# Reading substitutions in a minibinder for CheW

The target is the purine-binding chemotaxis protein CheW from Sphingorhabdus.

Target sequence: MSNKLYLMADLAGSRVAIDSRHVESIVHLPDVVPVPMCDPSIAGIFALRSRVLTLIDTQFLITGVQQPAHKGTLAVVTEIAGHQYGLLVDKVHDVVPIAIAQAESNILPPTAWNRYVDQVAAHQGELVMILKTEALVSGQPALAA

Starting binder sequence: PSFEEIYEEFKRKVLEYKKKYLRLLKETGDPALVLMMVRSVNGLIYETYKKYGLSEKEAEKLGKFAYEQIMEVLKQ

In silico complex, binder last:
């Protein structure tokens, strides 16, 4: 029986876990070009090898406060249903197995995280929020076209 | 076909998308149309890559051209 693997990261001051099946790569961003007057959760667009990707301001989604995205800023490139997005993160750590414990199913994330967290889990004595990766990228109808 | 023929056809298709989205942007002012163009050109890159079995370097050339065209749309 295999454990699920997660990329451990920090986002908006909290420890999070991203399903490794959704992680394509971890990059230091190239130049990011903003899309003027676009939804504030869209940090901009950037080129990555053979693709042009939309960059999501994940901090804005959680806190309502935009974060800068410059050349060299850290992002996680995700792939969901054949589409790729960059997600801003503060730090990345190891890929680790996490066993989902039933006891943690009663711990609720803070309200601001409610839309973006599947559940809270324990890992090495710390509480970690397991992200709904799809929810981070599916917030806007125009992004789904 | 040669890569040059594939690249010329790819460029024509990207320019057709650019013309469409510039017209729609001018008519509506909706910045989400830029994101729709991004999605369209990425689909075209993937289709071209898979159809002709392009190398990574060849696919990067497609991506570079597409990115340049999107930047030109943003300057409008």
């Amino acid at each position: 029986m295999s454990n699920k693997l997660y990329l451990m990261a920090d986002l908006a001051g909290s420890r999070v876990a991203i399903d490794s099946r959704h992680v394509e790569s971890i990059v230091h961003l190239p130049d990011v070009v903003p899309v003027p007057m676009c939804d504030p959760s869209i940090a901009g667009i950037f080129a990555l090898r053979s693709r042009v990707l939309t960059l999501i301001d994940t901090q804005f989604l959680i806190t309502g406060v935009q974060q800068p995205a410059h050349k060299g800023t850290l992002a996680v490139v995700t792939e969901i249903a054949g589409h790729q997005y960059g997600l801003l993160v503060d730090k990345v750590h190891d890929v680790v197995p996490i066993a989902i414990a039933q006891a943690e199913s009663n711990i609720l994330p803070p309200t601001a995280w409610n839309r973006y967290v599947d559940q809270v889990a324990a890992h090495q004595g710390e509480l970690v929020m397991i992200l709904k990766t799809e929810a981070l990228v599916s917030g806007q109808p125009a992004l789904a076209a | 076909p040669s890569f040059e023929e594939i690249y010329e056809e790819f460029k024509r298709k990207v320019l057709e998308y650019k013309k469409k989205y510039l017209r729609l942007l001018k008519e509506t002012g909706d910045p989400a149309l830029v994101l729709m163009m991004v999605r369209s050109v990425n689909g075209l890159i993937y289709e071209t890559y898979k159809k002709y079995g392009l190398s990574e370097k060849e696919a990067e050339k497609l991506g570079k051209f597409a990115y340049e065209q999107i930047m030109e749309v943003l300057k409008q």

All the structures here are predictions, and effects on binding are computed from them rather than measured.

## L35K

What happens when the binder's Leu35, in helix 2, becomes lysine? L35K is predicted to be very harmful. Leucine rests against Cys38 and Ile42 in a target loop, whereas the lysine variant cannot be placed reliably on CheW. A likely reason is the cost of pushing a charge into a nonpolar patch.

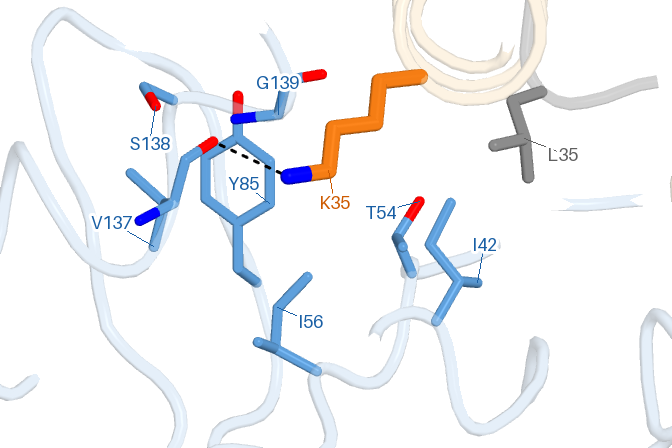
L35K near target Ile42, Thr54 and Tyr85, with the old side chain in gray, the new one in orange and target residues in blue. The close-ups each come from a single predicted structure, whose polar contacts are dashed; the description keeps to bonds found in a majority of the models.

## I70E and M71Y

How does helix 3 respond to I70E and M71Y together? The pair is predicted to be strongly harmful. The binder's Ile70 meets Val52 on a target strand, and its Met71 meets target Val33. With a charge and a bulky ring in their places, the binding arrangement becomes uncertain. Either substitution could be spoiling a hydrophobic contact.

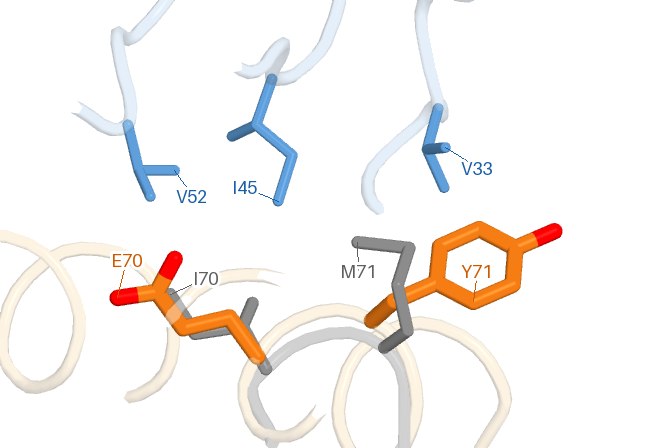
I70E and M71Y laid onto the earlier design's pose, with target Val33, Ile45 and Val52.

## R39A and A59L

What if R39A shortens one binder side chain while A59L enlarges another? This variant is predicted to be harmful. From helix 2, Arg39 lies against target His83 and hydrogen bonds to both that residue and the backbone of target Ala144. Binder Ala59, in helix 3, only grazes target Ser50. No dependable complex emerges, perhaps because alanine cannot replace the arginine's bonds.

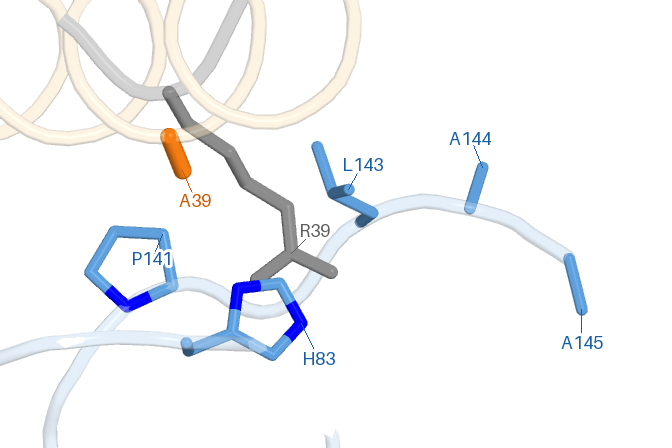
R39A with target His83, Leu143 and Ala144.

## E60Y and Y67I

Does it matter where helix 3 carries a tyrosine, as E60Y adds one and Y67I removes one? The exchange is predicted to be very harmful. Binder Glu60 sits against target Arg49 and Ser50, while binder Tyr67 covers target Phe46, Ala47 and Val52. The variant has no clear placement. Losing the broad ring, or the negative charge beside an arginine, could account for this.

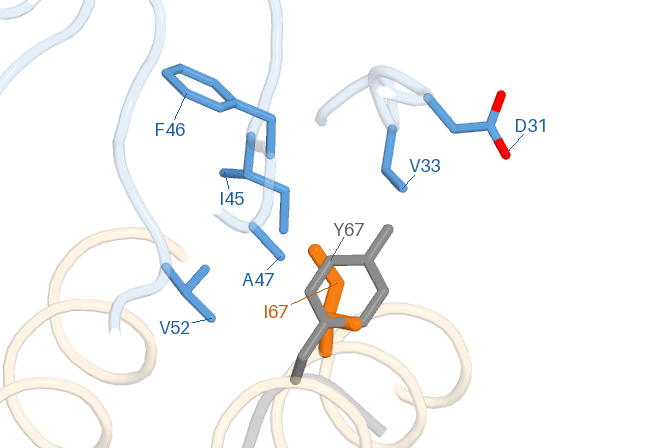
Y67I with target Phe46, Ala47 and Val52.

## R39L and A59I

How do two branched hydrophobic residues, from R39L and A59I, fare? Together they are predicted to be harmful, and the binder's position becomes doubtful. Leucine retains some of arginine's nonpolar bulk, but its side chain cannot hydrogen bond to target His83 or Ala144. Isoleucine might also crowd target Ser50.

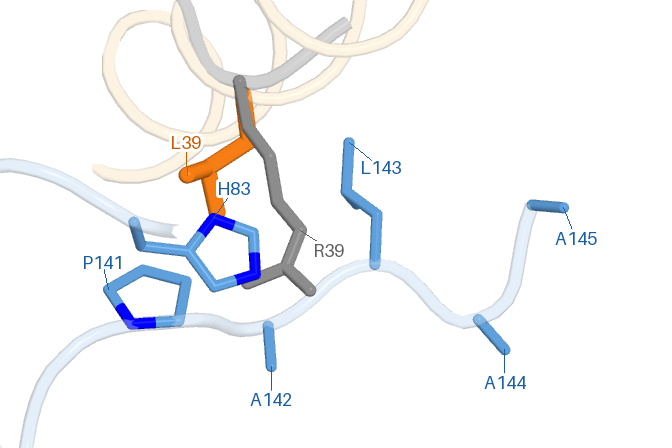
R39L with target His83, Ala142 and Ala144.

## R39V and I45L

What follows from R39V and I45L, both in helix 2? The combination is predicted to be harmful. Binder Ile45 makes only a glancing contact with target Ser50, and leucine is chemically similar. Suspicion therefore falls on replacing the long, polar reach of binder Arg39 with valine, although there is no trustworthy structure to confirm it.

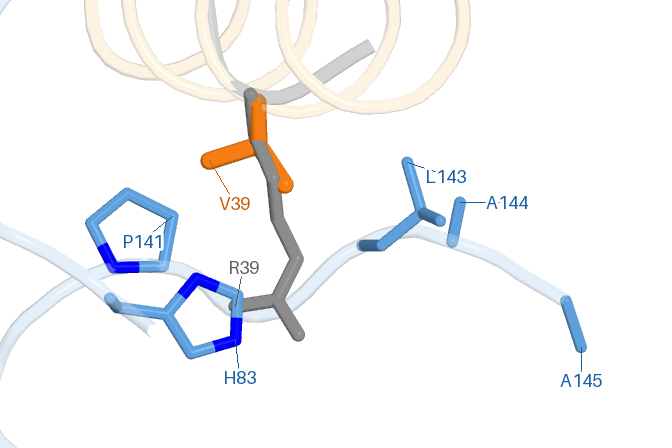
R39V with target His83, Pro141 and Ala144.

## R39Q and Y67Q

Can glutamine serve at two binder positions, through R39Q and Y67Q? These substitutions are predicted to be harmful and leave the complex poorly defined. Glutamine can hydrogen bond, but it lacks arginine's reach toward target Ala144 and tyrosine's flat surface over target Ala47 and Val52. Each replacement of binder Arg39 has come with a second substitution, so its importance remains an inference.

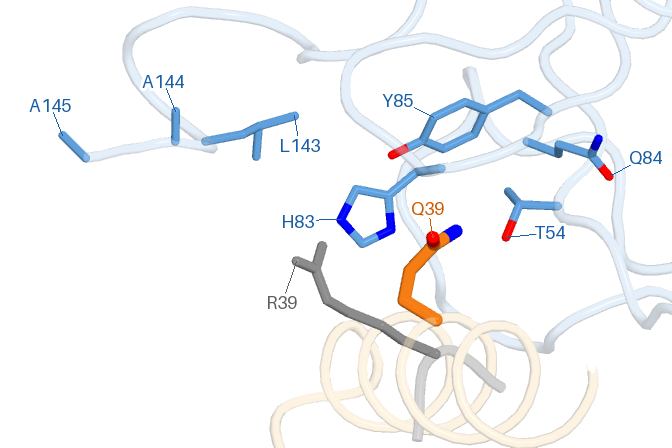
R39Q with target His83, Tyr85 and Ala144.

## P31K and G63A

What comes of pairing P31K in helix 2 with G63A in helix 3? The effect is predicted to be harmful. Binder Pro31 nestles against Met37 and Cys38 of a target loop, and binder Gly63 just brushes target Ser50 and Val52. Either site may have little room for a larger side chain, but the variant's placement is too uncertain to tell.

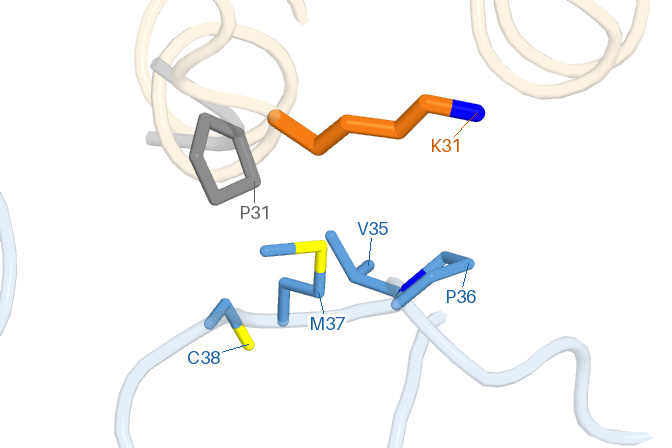
P31K beside the target loop from Val35 to Cys38.

## G43N and A59L

What do G43N in helix 2 and A59L in helix 3 do together? They are predicted to be harmless, leaving the design about level. Binder Gly43 has no lasting target contact, and asparagine there just reaches target His83. Leucine skims target Ser50, as alanine does. Binder Met36 gains a contact with target Ala142 without evident benefit, so the starting sequence remains the best design so far.

The tolerance of A59L here suggests that R39A is the costly half of that earlier pair.

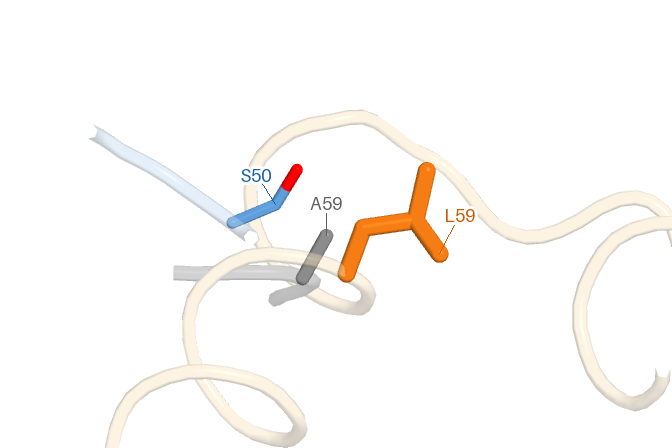
A59L with target Ser50.

## P31L

How does the binder fare with P31L alone? Leucine is predicted to be harmful here. Proline's fit against target Met37 and Cys38 gives way to an unreliable complex. Since both a charged and a nonpolar replacement appear in poorer variants, size or shape may matter more than polarity beside this loop.

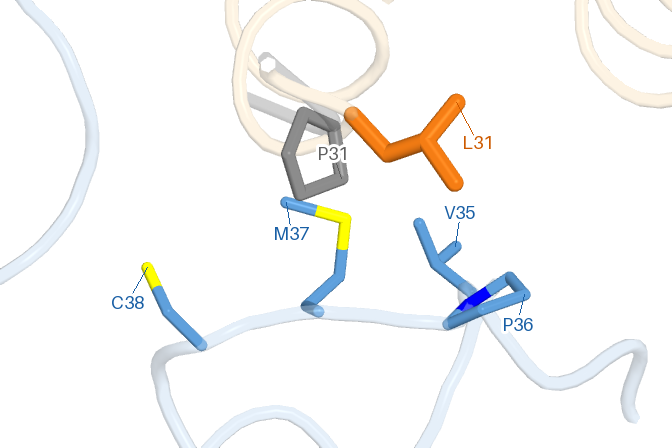
P31L with target Pro36, Met37 and Cys38.

## Y46S

What if Y46S trades a ring in helix 2 for a small polar side chain? The substitution is predicted to be very helpful. Binder Tyr46 has no consistent partner on CheW, but serine hydrogen bonds to Arg51 on a target strand. One helical turn away, binder Asn42 now leans on the same arginine. Serine seems to put a hydroxyl at a usable distance while leaving the arginine room. This variant becomes the best design so far.

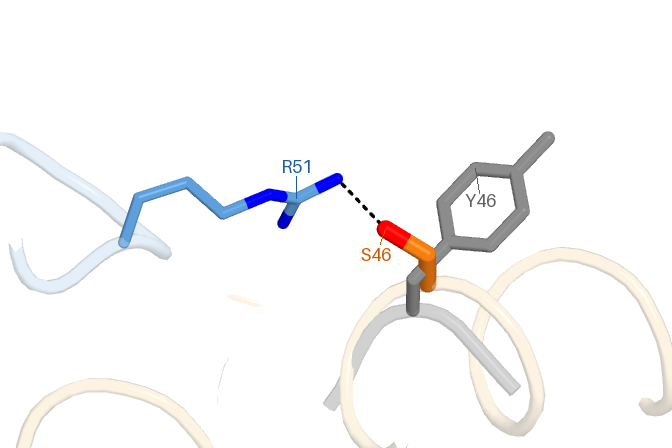
Y46S with target Arg51.

## S46A

What happens when S46A removes that hydroxyl? Compared with serine, alanine is predicted to be harmful. Target Arg51 loses both the hydrogen bond and its contact with binder Asn42. A new contact between binder Ala32 and target Pro141 does not make up the difference. Smallness alone appears insufficient, and the serine stays.

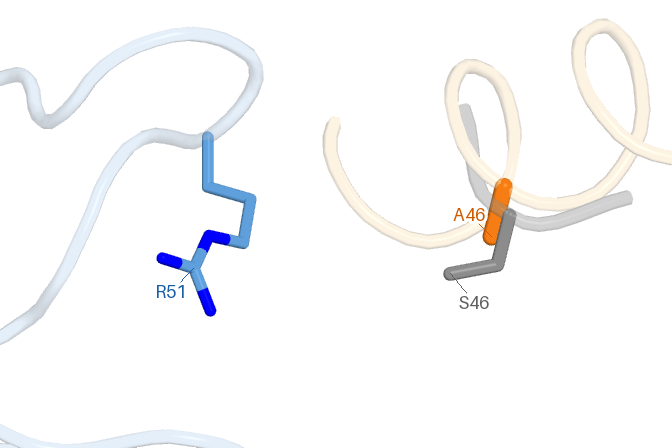
S46A with target Arg51.

## V38G and N42S

How does helix 2 take the shorter residues of V38G and N42S? The pair is predicted to be severely harmful. Binder Val38 presses on target Ile45 and Val52, while binder Asn42 touches target Arg51 and hydrogen bonds to the backbone of target Val52. The variant finds no convincing position. Both replacements may fall short of the target's strands, and glycine may also loosen the helix.

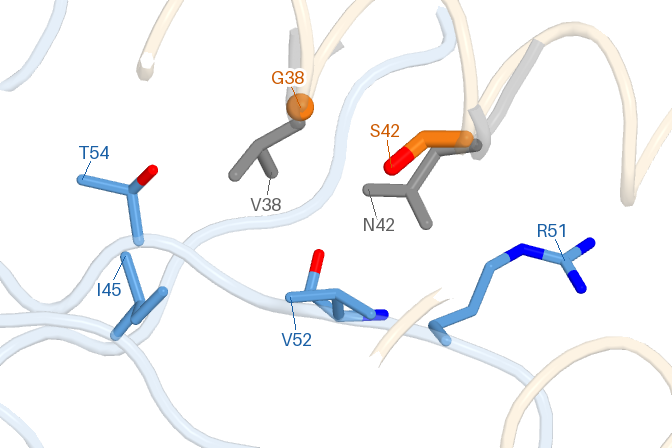
V38G and N42S laid onto the earlier design's pose, with target Ile45, Arg51, Val52 and Thr54.

## G43N and A66E

What does G43N do in company with A66E, in helix 3? This combination is predicted to be helpful. Binder Asn43 hydrogen bonds to target His83, where glycine offers no lasting contact. Binder Ala66 hardly reaches target Val52, but glutamate lies against it and hydrogen bonds to its backbone.

Meanwhile, binder Tyr67 loses target Phe46, and binder Ile70 loses target Val52. The new polar contacts apparently outweigh these losses, though neither substitution can take sole credit. Both join Y46S in the best design so far.

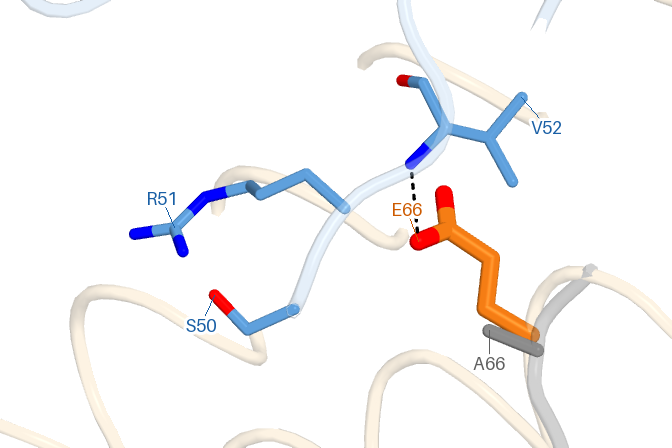
A66E with target Ser50, Arg51 and Val52.

## L74S

What is the effect of L74S, near the end of helix 3? It is predicted to be very harmful. Leucine rests on Val35 in a target loop, whereas serine keeps no stable contact with CheW. Hydrophobic coverage seems to matter even this close to the binder's terminus.

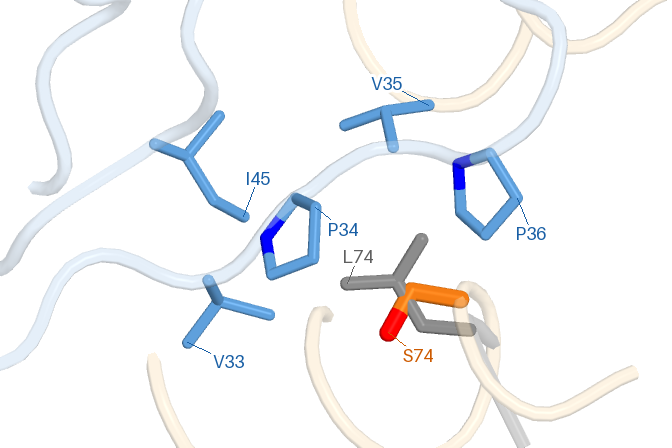
L74S with target Val33, Val35 and Ile45.

## L35Y

How does an aromatic ring, introduced by L35Y, compare with leucine? Tyrosine is predicted to be strongly harmful. It keeps leucine's contacts with target Cys38 and Ile42 and also reaches target Val35, Ile45, Thr54 and Leu143, so the contacts alone do not explain the result. Crowding or a buried hydroxyl might. Taken with L35K, this suggests a site suited to a medium-sized, wholly nonpolar side chain.

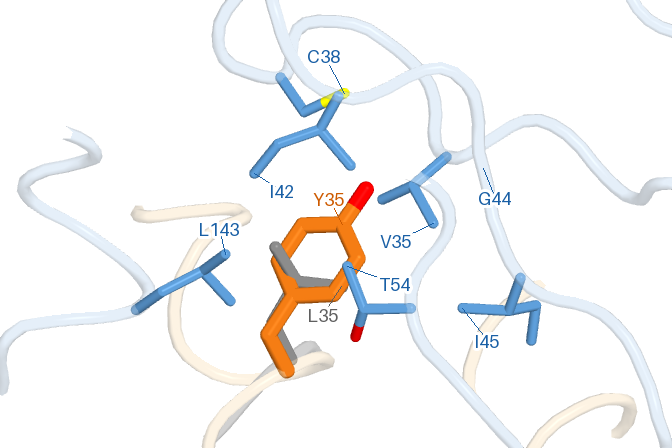
L35Y among target Cys38, Ile42, Ile45, Thr54 and Leu143.

## P31I and E66V

What if P31I and E66V place a branched hydrophobic residue on each of helices 2 and 3? The result is predicted to be very harmful, with no well-defined complex. Valine cannot reproduce glutamate's side-chain hydrogen bond to the backbone of target Val52. Isoleucine may also fit less neatly than proline against target Met37 and Cys38. The two effects cannot be separated.

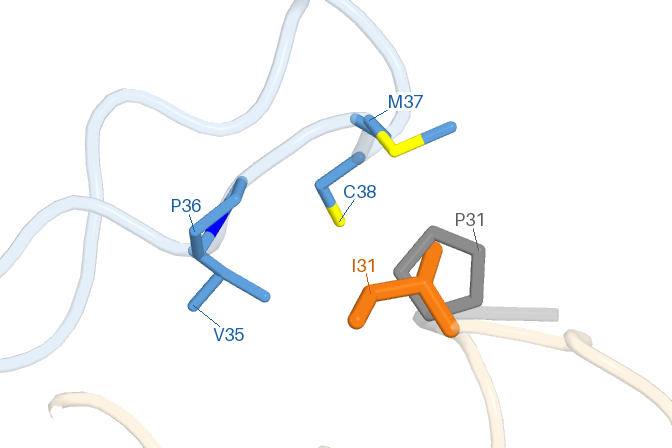
P31I with target Val35, Met37 and Cys38.

## P31G and L74I

How do P31G and L74I work together? They are predicted to be helpful, and both are kept. In place of proline's packing against target Met37 and Cys38, binder Gly31 forms a backbone-to-backbone hydrogen bond with that methionine. Glycine has the amide hydrogen that proline lacks and no side chain, which may let it approach more closely than lysine, leucine or isoleucine.

Binder position 74 stays hydrophobic but shifts from target Val35 to target Ile45. Binder Ile70 also gains a contact with target Ile45, and binder Leu35 with target Thr54. Either substitution, or both, could supply the benefit.

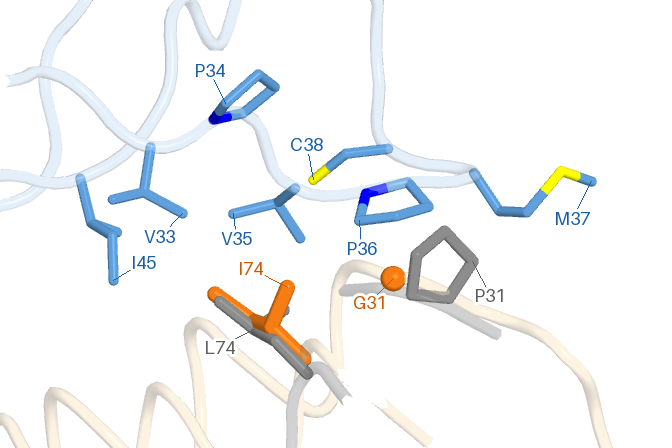
P31G and L74I with target Val35, Met37, Cys38 and Ile45.

## What CheW wants from a binder

The best design overall carries P31G, G43N, Y46S, A66E and L74I. Together these are predicted to be very helpful relative to the start, and the interface is modelled with confidence.

Final binder sequence: PSFEEIYEEFKRKVLEYKKKYLRLLKETGDGALVLMMVRSVNNLISETYKKYGLSEKEAEKLGKFEYEQIMEVIKQ

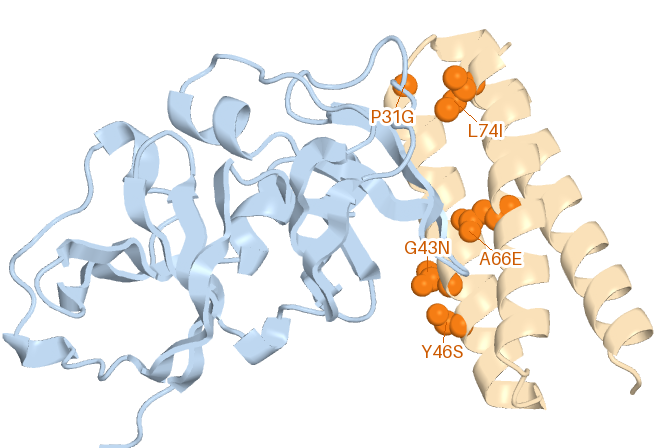
The whole final complex, with the target in pale blue, the binder in pale orange and side chains that differ from the start as orange spheres.

The predictions favor a hydrophobic face shared between helices 2 and 3. On helix 2, binder Leu35 fits among target Cys38, Ile42, Thr54 and Leu143, while binder Val34, Met36 and Val38 meet target Val35, Ala142 and Val52, respectively. On helix 3, binder Tyr67 covers target Ala47 and Val52, binder Ile70 and Ile74 share target Ile45, and binder Met71 reaches target Val33. Within this face, the evidence is clearest at binder positions 35 and 74, where single substitutions point to medium-sized aliphatic side chains.

Around this face, the predictions favor polar groups of the right length. Binder Ser46 supplies a short hydroxyl for target Arg51, the best-isolated gain in the series. Binder Arg39 and Asn43 engage target His83, with the arginine now also bonding to the backbone of target Leu143. Binder Asn42 and Glu66 bond to the backbone of target Val52, and binder Gly31 to that of target Met37. Apart from the serine, support for these residues comes from paired substitutions and is less certain.

The predictions disfavor lysine or tyrosine at binder position 35, a small polar residue at 74 and bulky side chains at 31. Variants that shorten the hydrogen-bonding side chains at binder positions 39, 42, 46 or 66 also fare worse. Touching more of CheW is not enough in these models: each residue needs a size and polarity that suit the patch it faces.